# Side-chain replacements in a nanobody against a Prevotella DUF4286 protein

The target is a DUF4286 domain-containing protein from an unclassified Prevotella.

Target sequence: MILLNTSFHLDSVLRDEFLSWINDVYKPAISSSGNFSDFLFARILEEVGQGVDAYCFQCRSASESDAKDWRDNAGVKLMSSFARRFPERVVYFTTLMEIL

Starting nanobody, numbered sequentially along the chain: QVQLVESGGGLVQTGGSLRLSCAASGRTKFIQVIGWFRQAPGKEREFVSSIKLVRGNTFYANSVKGRFTISRDNAKNTVYLQMNSLKAEDTAVYYCAALLFSWLPHSDPENYKYWGQGTQVTVSS

Predicted complex (target, then binder):
Amino acid sequence: MILLNTSFHLDSVLRDEFLSWINDVYKPAISSSGNFSDFLFARILEEVGQGVDAYCFQCRSASESDAKDWRDNAGVKLMSSFARRFPERVVYFTTLMEIL
Amino acid sequence: QVQLVESGGGLVQTGGSLRLSCAASGRTKFIQVIGWFRQAPGKEREFVSSIKLVRGNTFYANSVKGRFTISRDNAKNTVYLQMNSLKAEDTAVYYCAALLFSWLPHSDPENYKYWGQGTQVTVSS
Repeated sequence: MILLNTSFHLDSVLRDEFLSWINDVYKPAISSSGNFSDFLFARILEEVGQGVDAYCFQCRSASESDAKDWRDNAGVKLMSSFARRFPERVVYFTTLMEIL
Repeated sequence: QVQLVESGGGLVQTGGSLRLSCAASGRTKFIQVIGWFRQAPGKEREFVSSIKLVRGNTFYANSVKGRFTISRDNAKNTVYLQMNSLKAEDTAVYYCAALLFSWLPHSDPENYKYWGQGTQVTVSS
């Protein structure tokens, strides 16, 4: 079982735009692919920098290849599209993990 | 866009000291770690030291522990590497680099998104 985790660090003023994008764009898109389950979206409480908020969006996949395909294709297109709306104010990193 | 500029390199005798600076400019608010790497001629780039900018935790390669000290001045967006008791094997180009996610391994150069141009340190007998 693969855990797909995306970490987001963004300008704190973007919170509402980001929450809307997660709920209205990203989560619907990854859910409709049919390859992922057990969605979790959380704010990271650890301080990551002044004026910066941190979040993670997680889901599970039975297939490492499906997780890599999302990361490298539809997922990166969605992430970069959001980041372009707010130049230099959003960074993200996607980590693939095996659930033991 | 982040720009990193190293300074403070030079020629020094064995046993001497140098202080390197890494000045960061641009979108620095997302930087979580500044690391120092070095590359000697014909060798792979190797980890030297790193510092977490929010909490100040420091990390060192075994080869420099006790001789090098990393520190920060967040008000100036600058990280320092104090290099004491320098040896011939410390001769290299020293690079600073920025890591945006502090839980990634600090010793792996592939985890660093932004790199400086490097500063030469030469230790002679």

All structures and outcomes described here are computed predictions, not experimental measurements.

Variant 1. The replacements R27Y and F101L are made together in the starting nanobody, which serves as the first reference. Arg27 in CDR1 rests against target Glu88, while Phe101 in CDR3 lies across the target's strand residues Ser7, His9, Val91, Tyr92 and Phe93. The bottom line is much poorer predicted binding. The variant cannot be placed on the target with confidence. Leucine may cover too little of the surface under Phe101, but either replacement could be responsible.

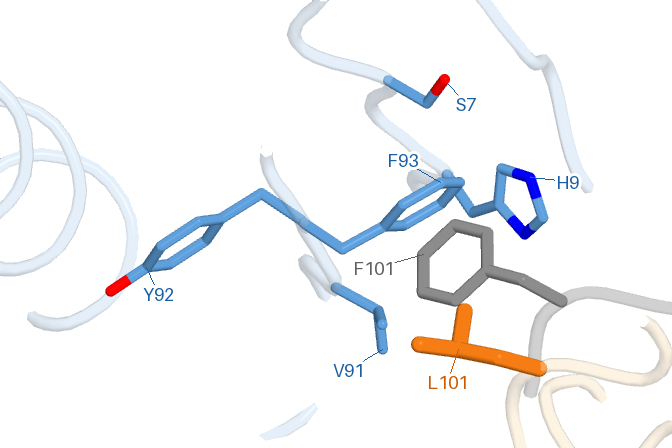
F101L beside target Ser7, His9, Val91, Tyr92 and Phe93, with the old side chain in gray, the new one in orange and target residues in blue. These views use one predicted model apiece and draw its polar contacts as dashes; the text goes by what most predictions agree on, which may be fewer bonds.

Variant 2. Q32Y replaces a CDR1 glutamine that hydrogen-bonds to the backbone of Val48 in a target loop. Predicted binding under Q32Y is severely impaired, and no reliable complex emerges. A slender, flexible amide is well suited to reaching a backbone group, whereas tyrosine probably holds its hydroxyl in the wrong place and may crowd the loop.

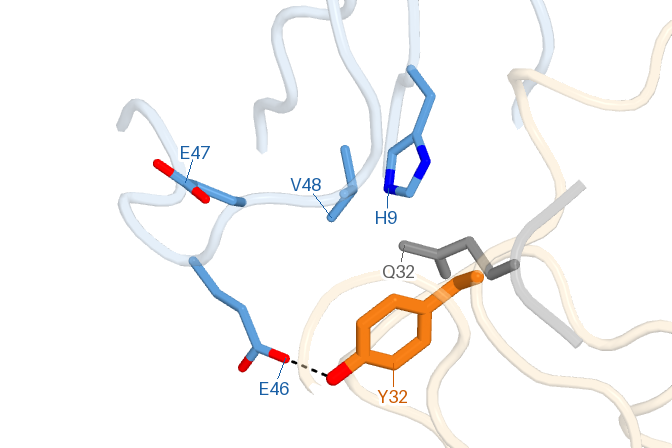
Q32Y with target His9, Glu46, Glu47 and Val48.

Variant 3. This variant combines F30L in CDR1 with R55K in CDR2. Phe30 sits against target His9, Leu10, Val52, Arg89 and Val91, and Arg55 forms a salt bridge with target Glu46. Set against the reference, the predicted affinity comes out ahead. Leu30 keeps all of those neighbors and adds target Val90, while Lys55 only grazes Glu46. The backbone of nanobody Val2 also gains a hydrogen bond to target Glu88. A smaller hydrophobic residue may settle better at position 30, though this pair cannot separate the two effects. Both replacements enter the reference.

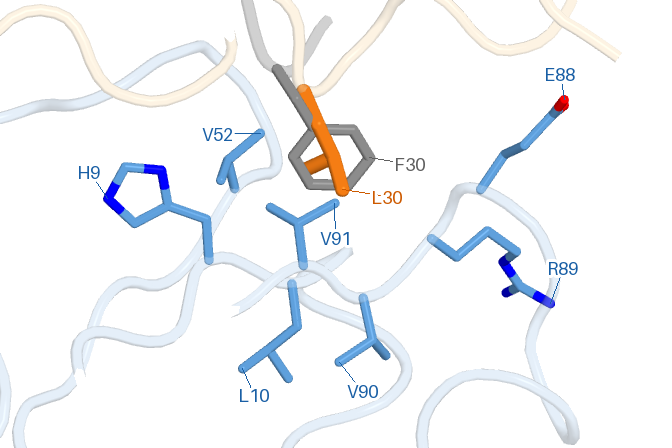
F30L among target His9, Leu10, Val52, Glu88, Arg89, Val90 and Val91.

Variant 4. L30W puts the largest aromatic side chain where Leu30 meets target His9, Leu10, Val52 and Arg89 through Val91. The predicted change in binding is a large decrease. No dependable binding geometry is found, which suggests that the site has too little room for a rigid double ring.

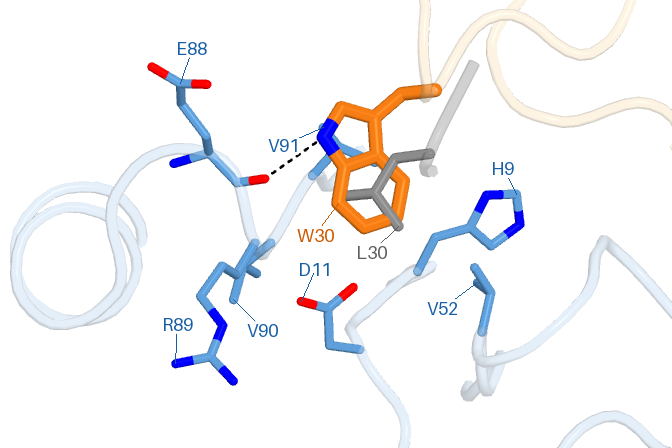
L30W with target His9, Asp11, Val52 and Glu88 through Val91.

Variant 5. L100H changes a CDR3 leucine whose side chain touches target Val91 and whose backbone hydrogen-bonds to target His9. Introducing L100H increases the predicted affinity. His100 still touches Val91, but the backbone bond is absent, and nanobody Val54 loses contact with target Glu47. These contacts do not explain the gain. His100 is carried forward into the reference.

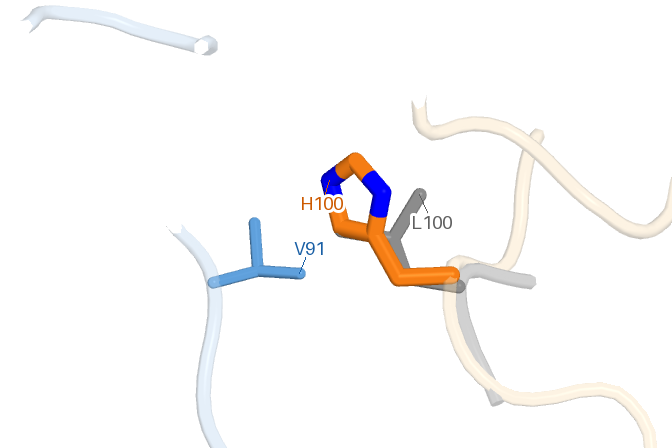
L100H next to target Val91.

Variant 6. L30M is paired with L104Y. Leu30 occupies its site by target His9, Val52 and Val91, and Leu104 in CDR3 leans on target Phe93. Predicted affinity is sharply down, and the model offers no trustworthy arrangement of the two proteins. Methionine gives up leucine's branching and tyrosine adds bulk and polarity, but the loss cannot be assigned to either from this variant.

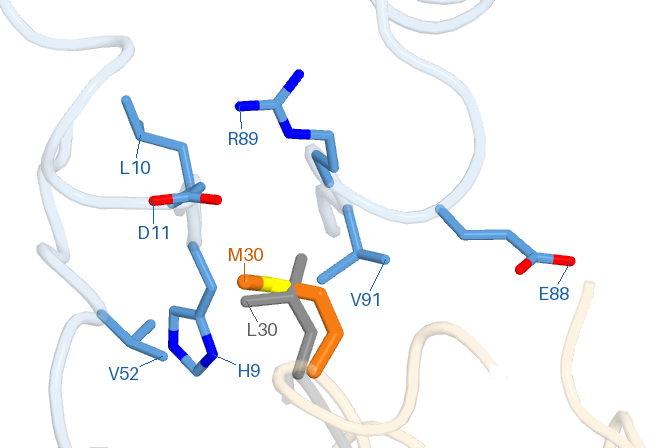
L30M with target His9, Leu10, Asp11, Val52, Glu88, Arg89 and Val91.

Variant 7. L30F alone restores the starting residue in place of Leu30, whose target contacts include Val90. The upshot is poorer predicted binding. Phe30 reaches target Asp11 but loses Val90. Nanobody Arg27 shifts too, gaining a salt bridge with target Glu88 while leaving Arg89 and losing a hydrogen bond to the backbone of Pro87. This single replacement shows that leucine is favored over phenylalanine here, probably because the ring fits less well and displaces nearby parts of CDR1.

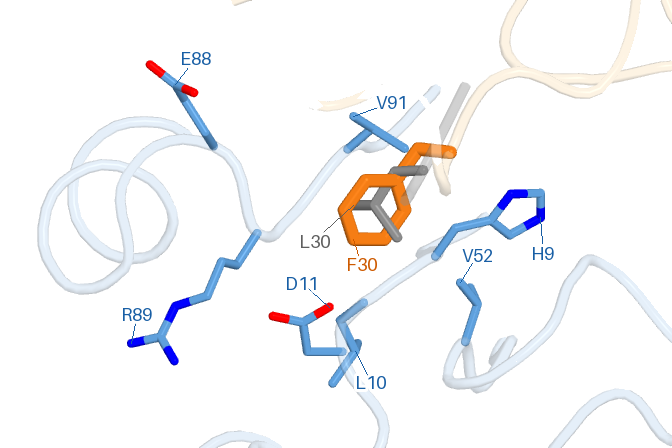
L30F with target His9, Leu10, Asp11, Val52, Glu88, Arg89 and Val91.

Variant 8. L30F and H100L return two positions to their starting residues. In the reference, both Leu30 and His100 touch target Val91, and Leu30 also reaches Val90. Modelled binding under this pair is impaired. Leu100 keeps the Val91 contact, but Phe30 again misses Val90, and nanobody Arg27 loses its hold on target Pro87 and Arg89. The result agrees with variants 5 and 7, which test each position separately.

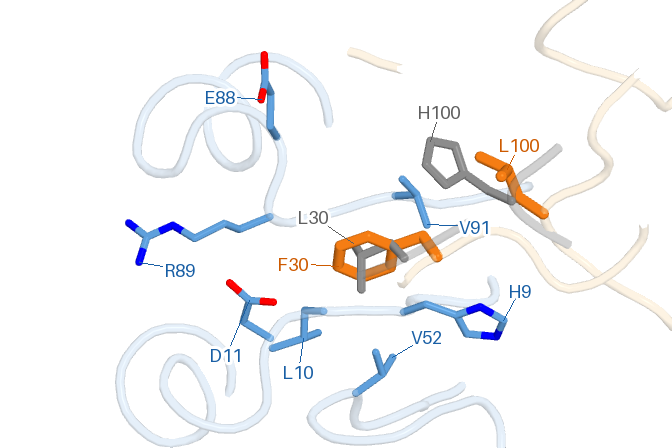
L30F and H100L with target His9, Leu10, Asp11, Val52, Glu88, Arg89 and Val91.

Variant 9. F101I replaces the CDR3 ring that, in the current reference, covers target His9, Val91, Tyr92 and Phe93. The predicted affinity of this variant falls far behind, and its position on the target is uncertain. Isoleucine is strongly hydrophobic, so that property is evidently not enough. A broad, flat ring probably spans these strand residues in a way that a short, branched side chain cannot.

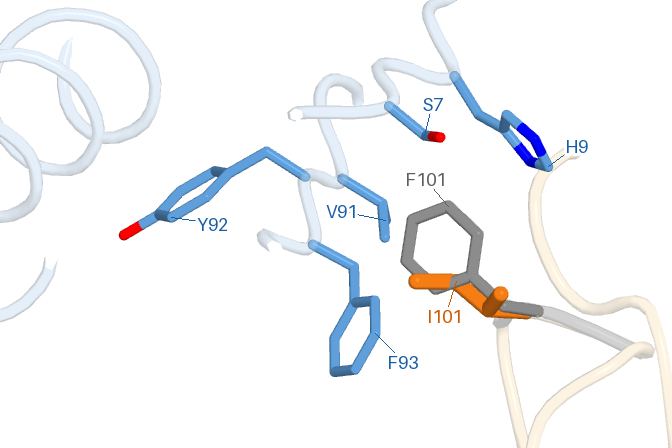
F101I against target Ser7, His9, Val91, Tyr92 and Phe93.

Variant 10. R27P accompanies L30F. Arg27 hydrogen-bonds to the backbone of target Pro87 and lies along Glu88 and Arg89, which brings two positive charges close together. Leu30 sits in its usual site, touching target Val90. The computed change in binding is a decrease. Pro27 touches only Glu88, and Phe30 trades Val90 for Asp11. Because L30F lowers the prediction by itself, the effect of proline remains unclear.

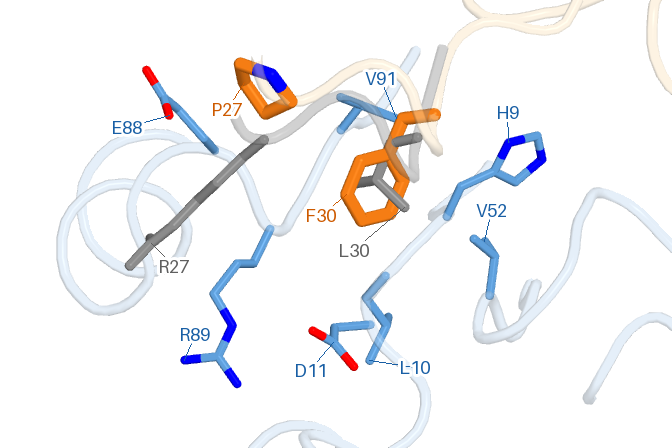
L30F and R27P with target His9, Leu10, Asp11, Val52, Glu88, Arg89 and Val91.

Variant 11. R27I in CDR1 is combined with Y114R in CDR3. Arg27 contacts target Pro87, Glu88 and the like-charged Arg89, while Tyr114 only brushes Glu88. Introducing the pair raises the predicted affinity. Ile27 gives up the Pro87 hydrogen bond but lies against Glu88 and Arg89 without bringing a charge, and Arg114 forms a salt bridge with Glu88. Nanobody Val2 now also rests on Glu88, and the backbone of His100 hydrogen-bonds to target His9. In effect, a positive charge moves from beside a target arginine to a spot where it pairs with a glutamate. That plausibly explains the gain, although neither replacement is tested alone. Both join the reference.

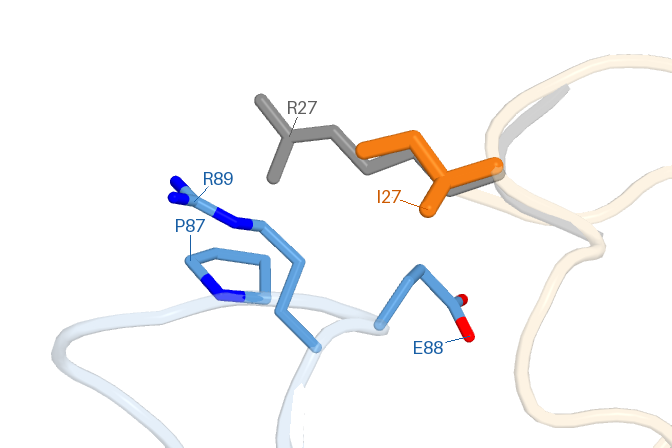
R27I beside target Pro87, Glu88 and Arg89.

Variant 12. I27R is made with W103L. Ile27 contacts target Glu88 and Arg89, and Trp103 in CDR3 lies against target Phe93. Predicted affinity drops steeply. Arg27 again places its charge near Arg89, and Leu103 makes no lasting contact with the target. Nanobody Val2 loses its hydrogen bond to Glu88, while Lys29 picks up target Gly51. Earlier references accommodate Arg27, so the missing tryptophan is a reasonable suspect, but the two effects are not separated.

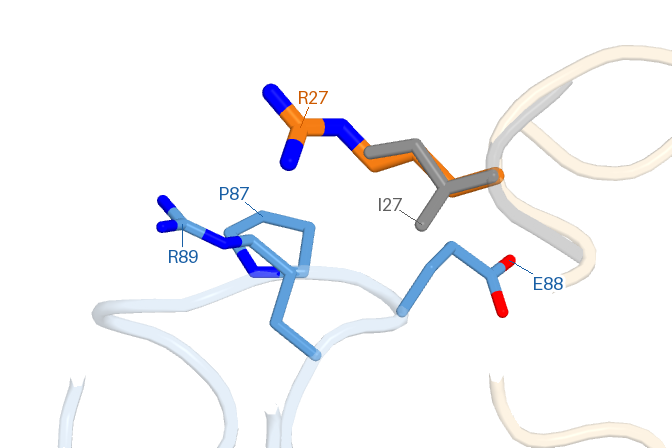
I27R beside target Pro87, Glu88 and Arg89.

Variant 13. I27V and L30F alter two CDR1 residues that both touch target Arg89, with Ile27 also on Glu88 and Leu30 also on Val90. The net result is weaker predicted binding. Val27 reaches only Glu88, and Phe30 lacks the Val90 contact. Nanobody Val54 gains a contact with target Val48, but Val2 and Arg114 both lose their interactions with Glu88. The grip on this target loop appears to loosen, though valine's share is uncertain because L30F is unfavorable alone.

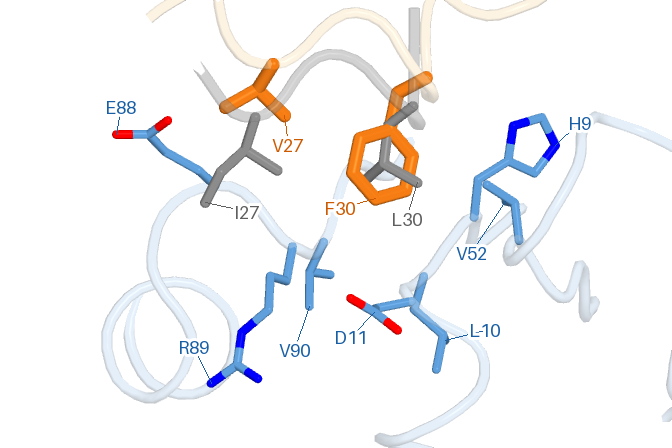
L30F and I27V with target His9, Leu10, Asp11, Val52, Glu88, Arg89 and Val90.

Variant 14. L104Y and R114F put two aromatic residues into CDR3. Leu104 touches target Phe93, and Arg114 supplies the salt bridge to target Glu88. Predicted binding under these replacements is badly impaired, with no credible complex to inspect. Phenylalanine cannot form a salt bridge, but L104Y also appears in variant 6, so the lost charge need not be the main cause.

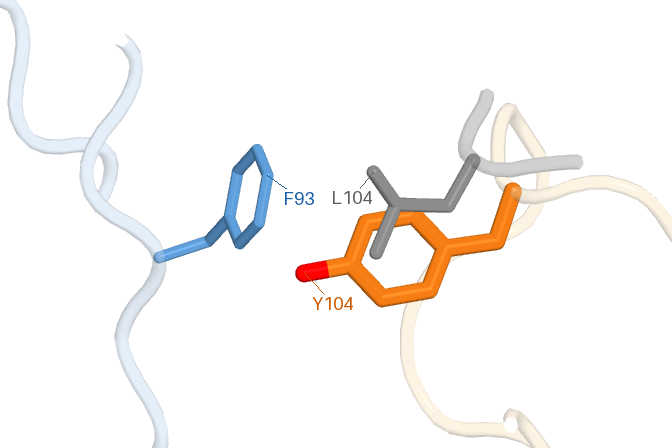
L104Y next to target Phe93.

Variant 15. F101V and L104I put beta-branched side chains at two CDR3 positions. Phe101 covers target Ser7, His9 and Val91 through Phe93, and Leu104 shares the Phe93 contact. Against the reference, the predicted affinity comes out far behind, and the nanobody finds no well-defined placement. Valine probably shares the shortcoming of isoleucine at position 101, which leaves L104I impossible to judge.

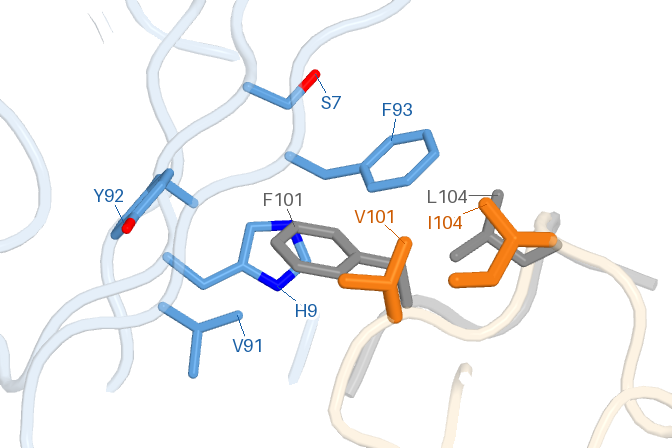
F101V and L104I with target Ser7, His9, Val91, Tyr92 and Phe93.

Variant 16. F101Y adds a single hydroxyl to the ring that lies on target Ser7, His9, Val91, Tyr92 and Phe93. The predicted change in binding is a large decrease, and the modelled complex is unreliable. An aromatic ring is therefore not sufficient either. The tip of Phe101 may sit where a hydroxyl has no room or no hydrogen-bond partner.

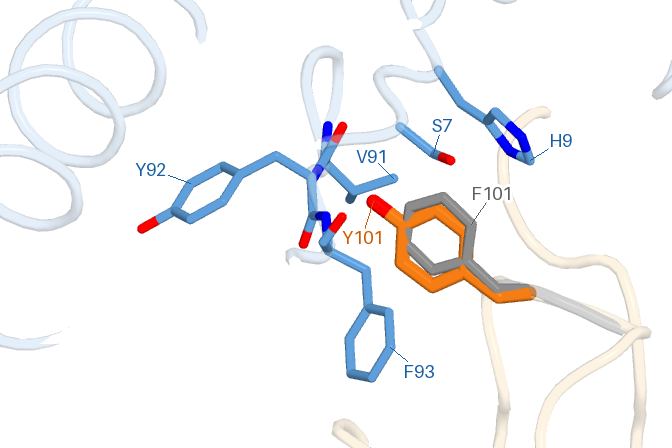
F101Y against target Ser7, His9, Val91, Tyr92 and Phe93.

Variant 17. L104Y is made alone, replacing the leucine that leans on target Phe93. Introducing it greatly decreases the predicted affinity. Tyr104 keeps the Phe93 contact and adds a hydrogen bond to target Thr95, but neighboring Trp103 in the nanobody leaves Phe93 for target His9. The larger residue seems to displace the tryptophan, at a cost that the new bond does not repay. This replacement could by itself account for the losses in variants 6 and 14.

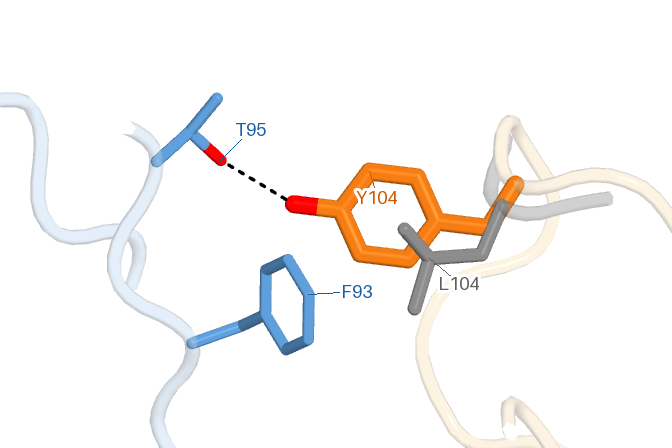
L104Y with target Phe93 and Thr95.

The best design overall is variant 11, which carries R27I, F30L, R55K, L100H and Y114R. It is predicted to bind far better than the starting nanobody, and its interface is modelled with confidence.

Final sequence: QVQLVESGGGLVQTGGSLRLSCAASGITKLIQVIGWFRQAPGKEREFVSSIKLVKGNTFYANSVKGRFTISRDNAKNTVYLQMNSLKAEDTAVYYCAALHFSWLPHSDPENYKRWGQGTQVTVSS

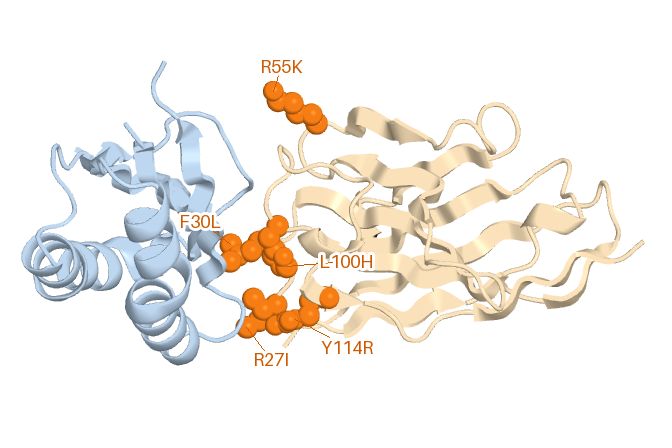
The final complex, with the target in pale blue, the nanobody in pale orange and the side chains that differ from the start as orange spheres.

For this target, the predictions favor closely fitted hydrophobic side chains on the strand surface around His9, Val91 and Phe93. Nanobody position 101 calls for phenylalanine, as both isoleucine and tyrosine are heavily penalized. Position 30 prefers leucine, which reaches target Val90, over phenylalanine and especially tryptophan. Trp103 and Leu104 are best kept together on target Phe93, and tyrosine at 104 should be avoided despite its extra hydrogen bond. Histidine is favored over leucine at position 100, for reasons the contacts do not reveal.

Around that core, the predictions favor well-placed polar partners. Nanobody Gln32 bonds to the backbone of target Val48 and should not give way to tyrosine. Lys29 pairs with target Asp11 in the final model, although it is never varied. At the target's Glu88 and Arg89 loop, the preferred combination is an uncharged Ile27 against both residues and Arg114 paired with the glutamate, supported by framework Val2. The starting salt bridge to target Glu46 appears dispensable, while added aromatic bulk at positions 30, 32 and 104 is consistently predicted to weaken binding.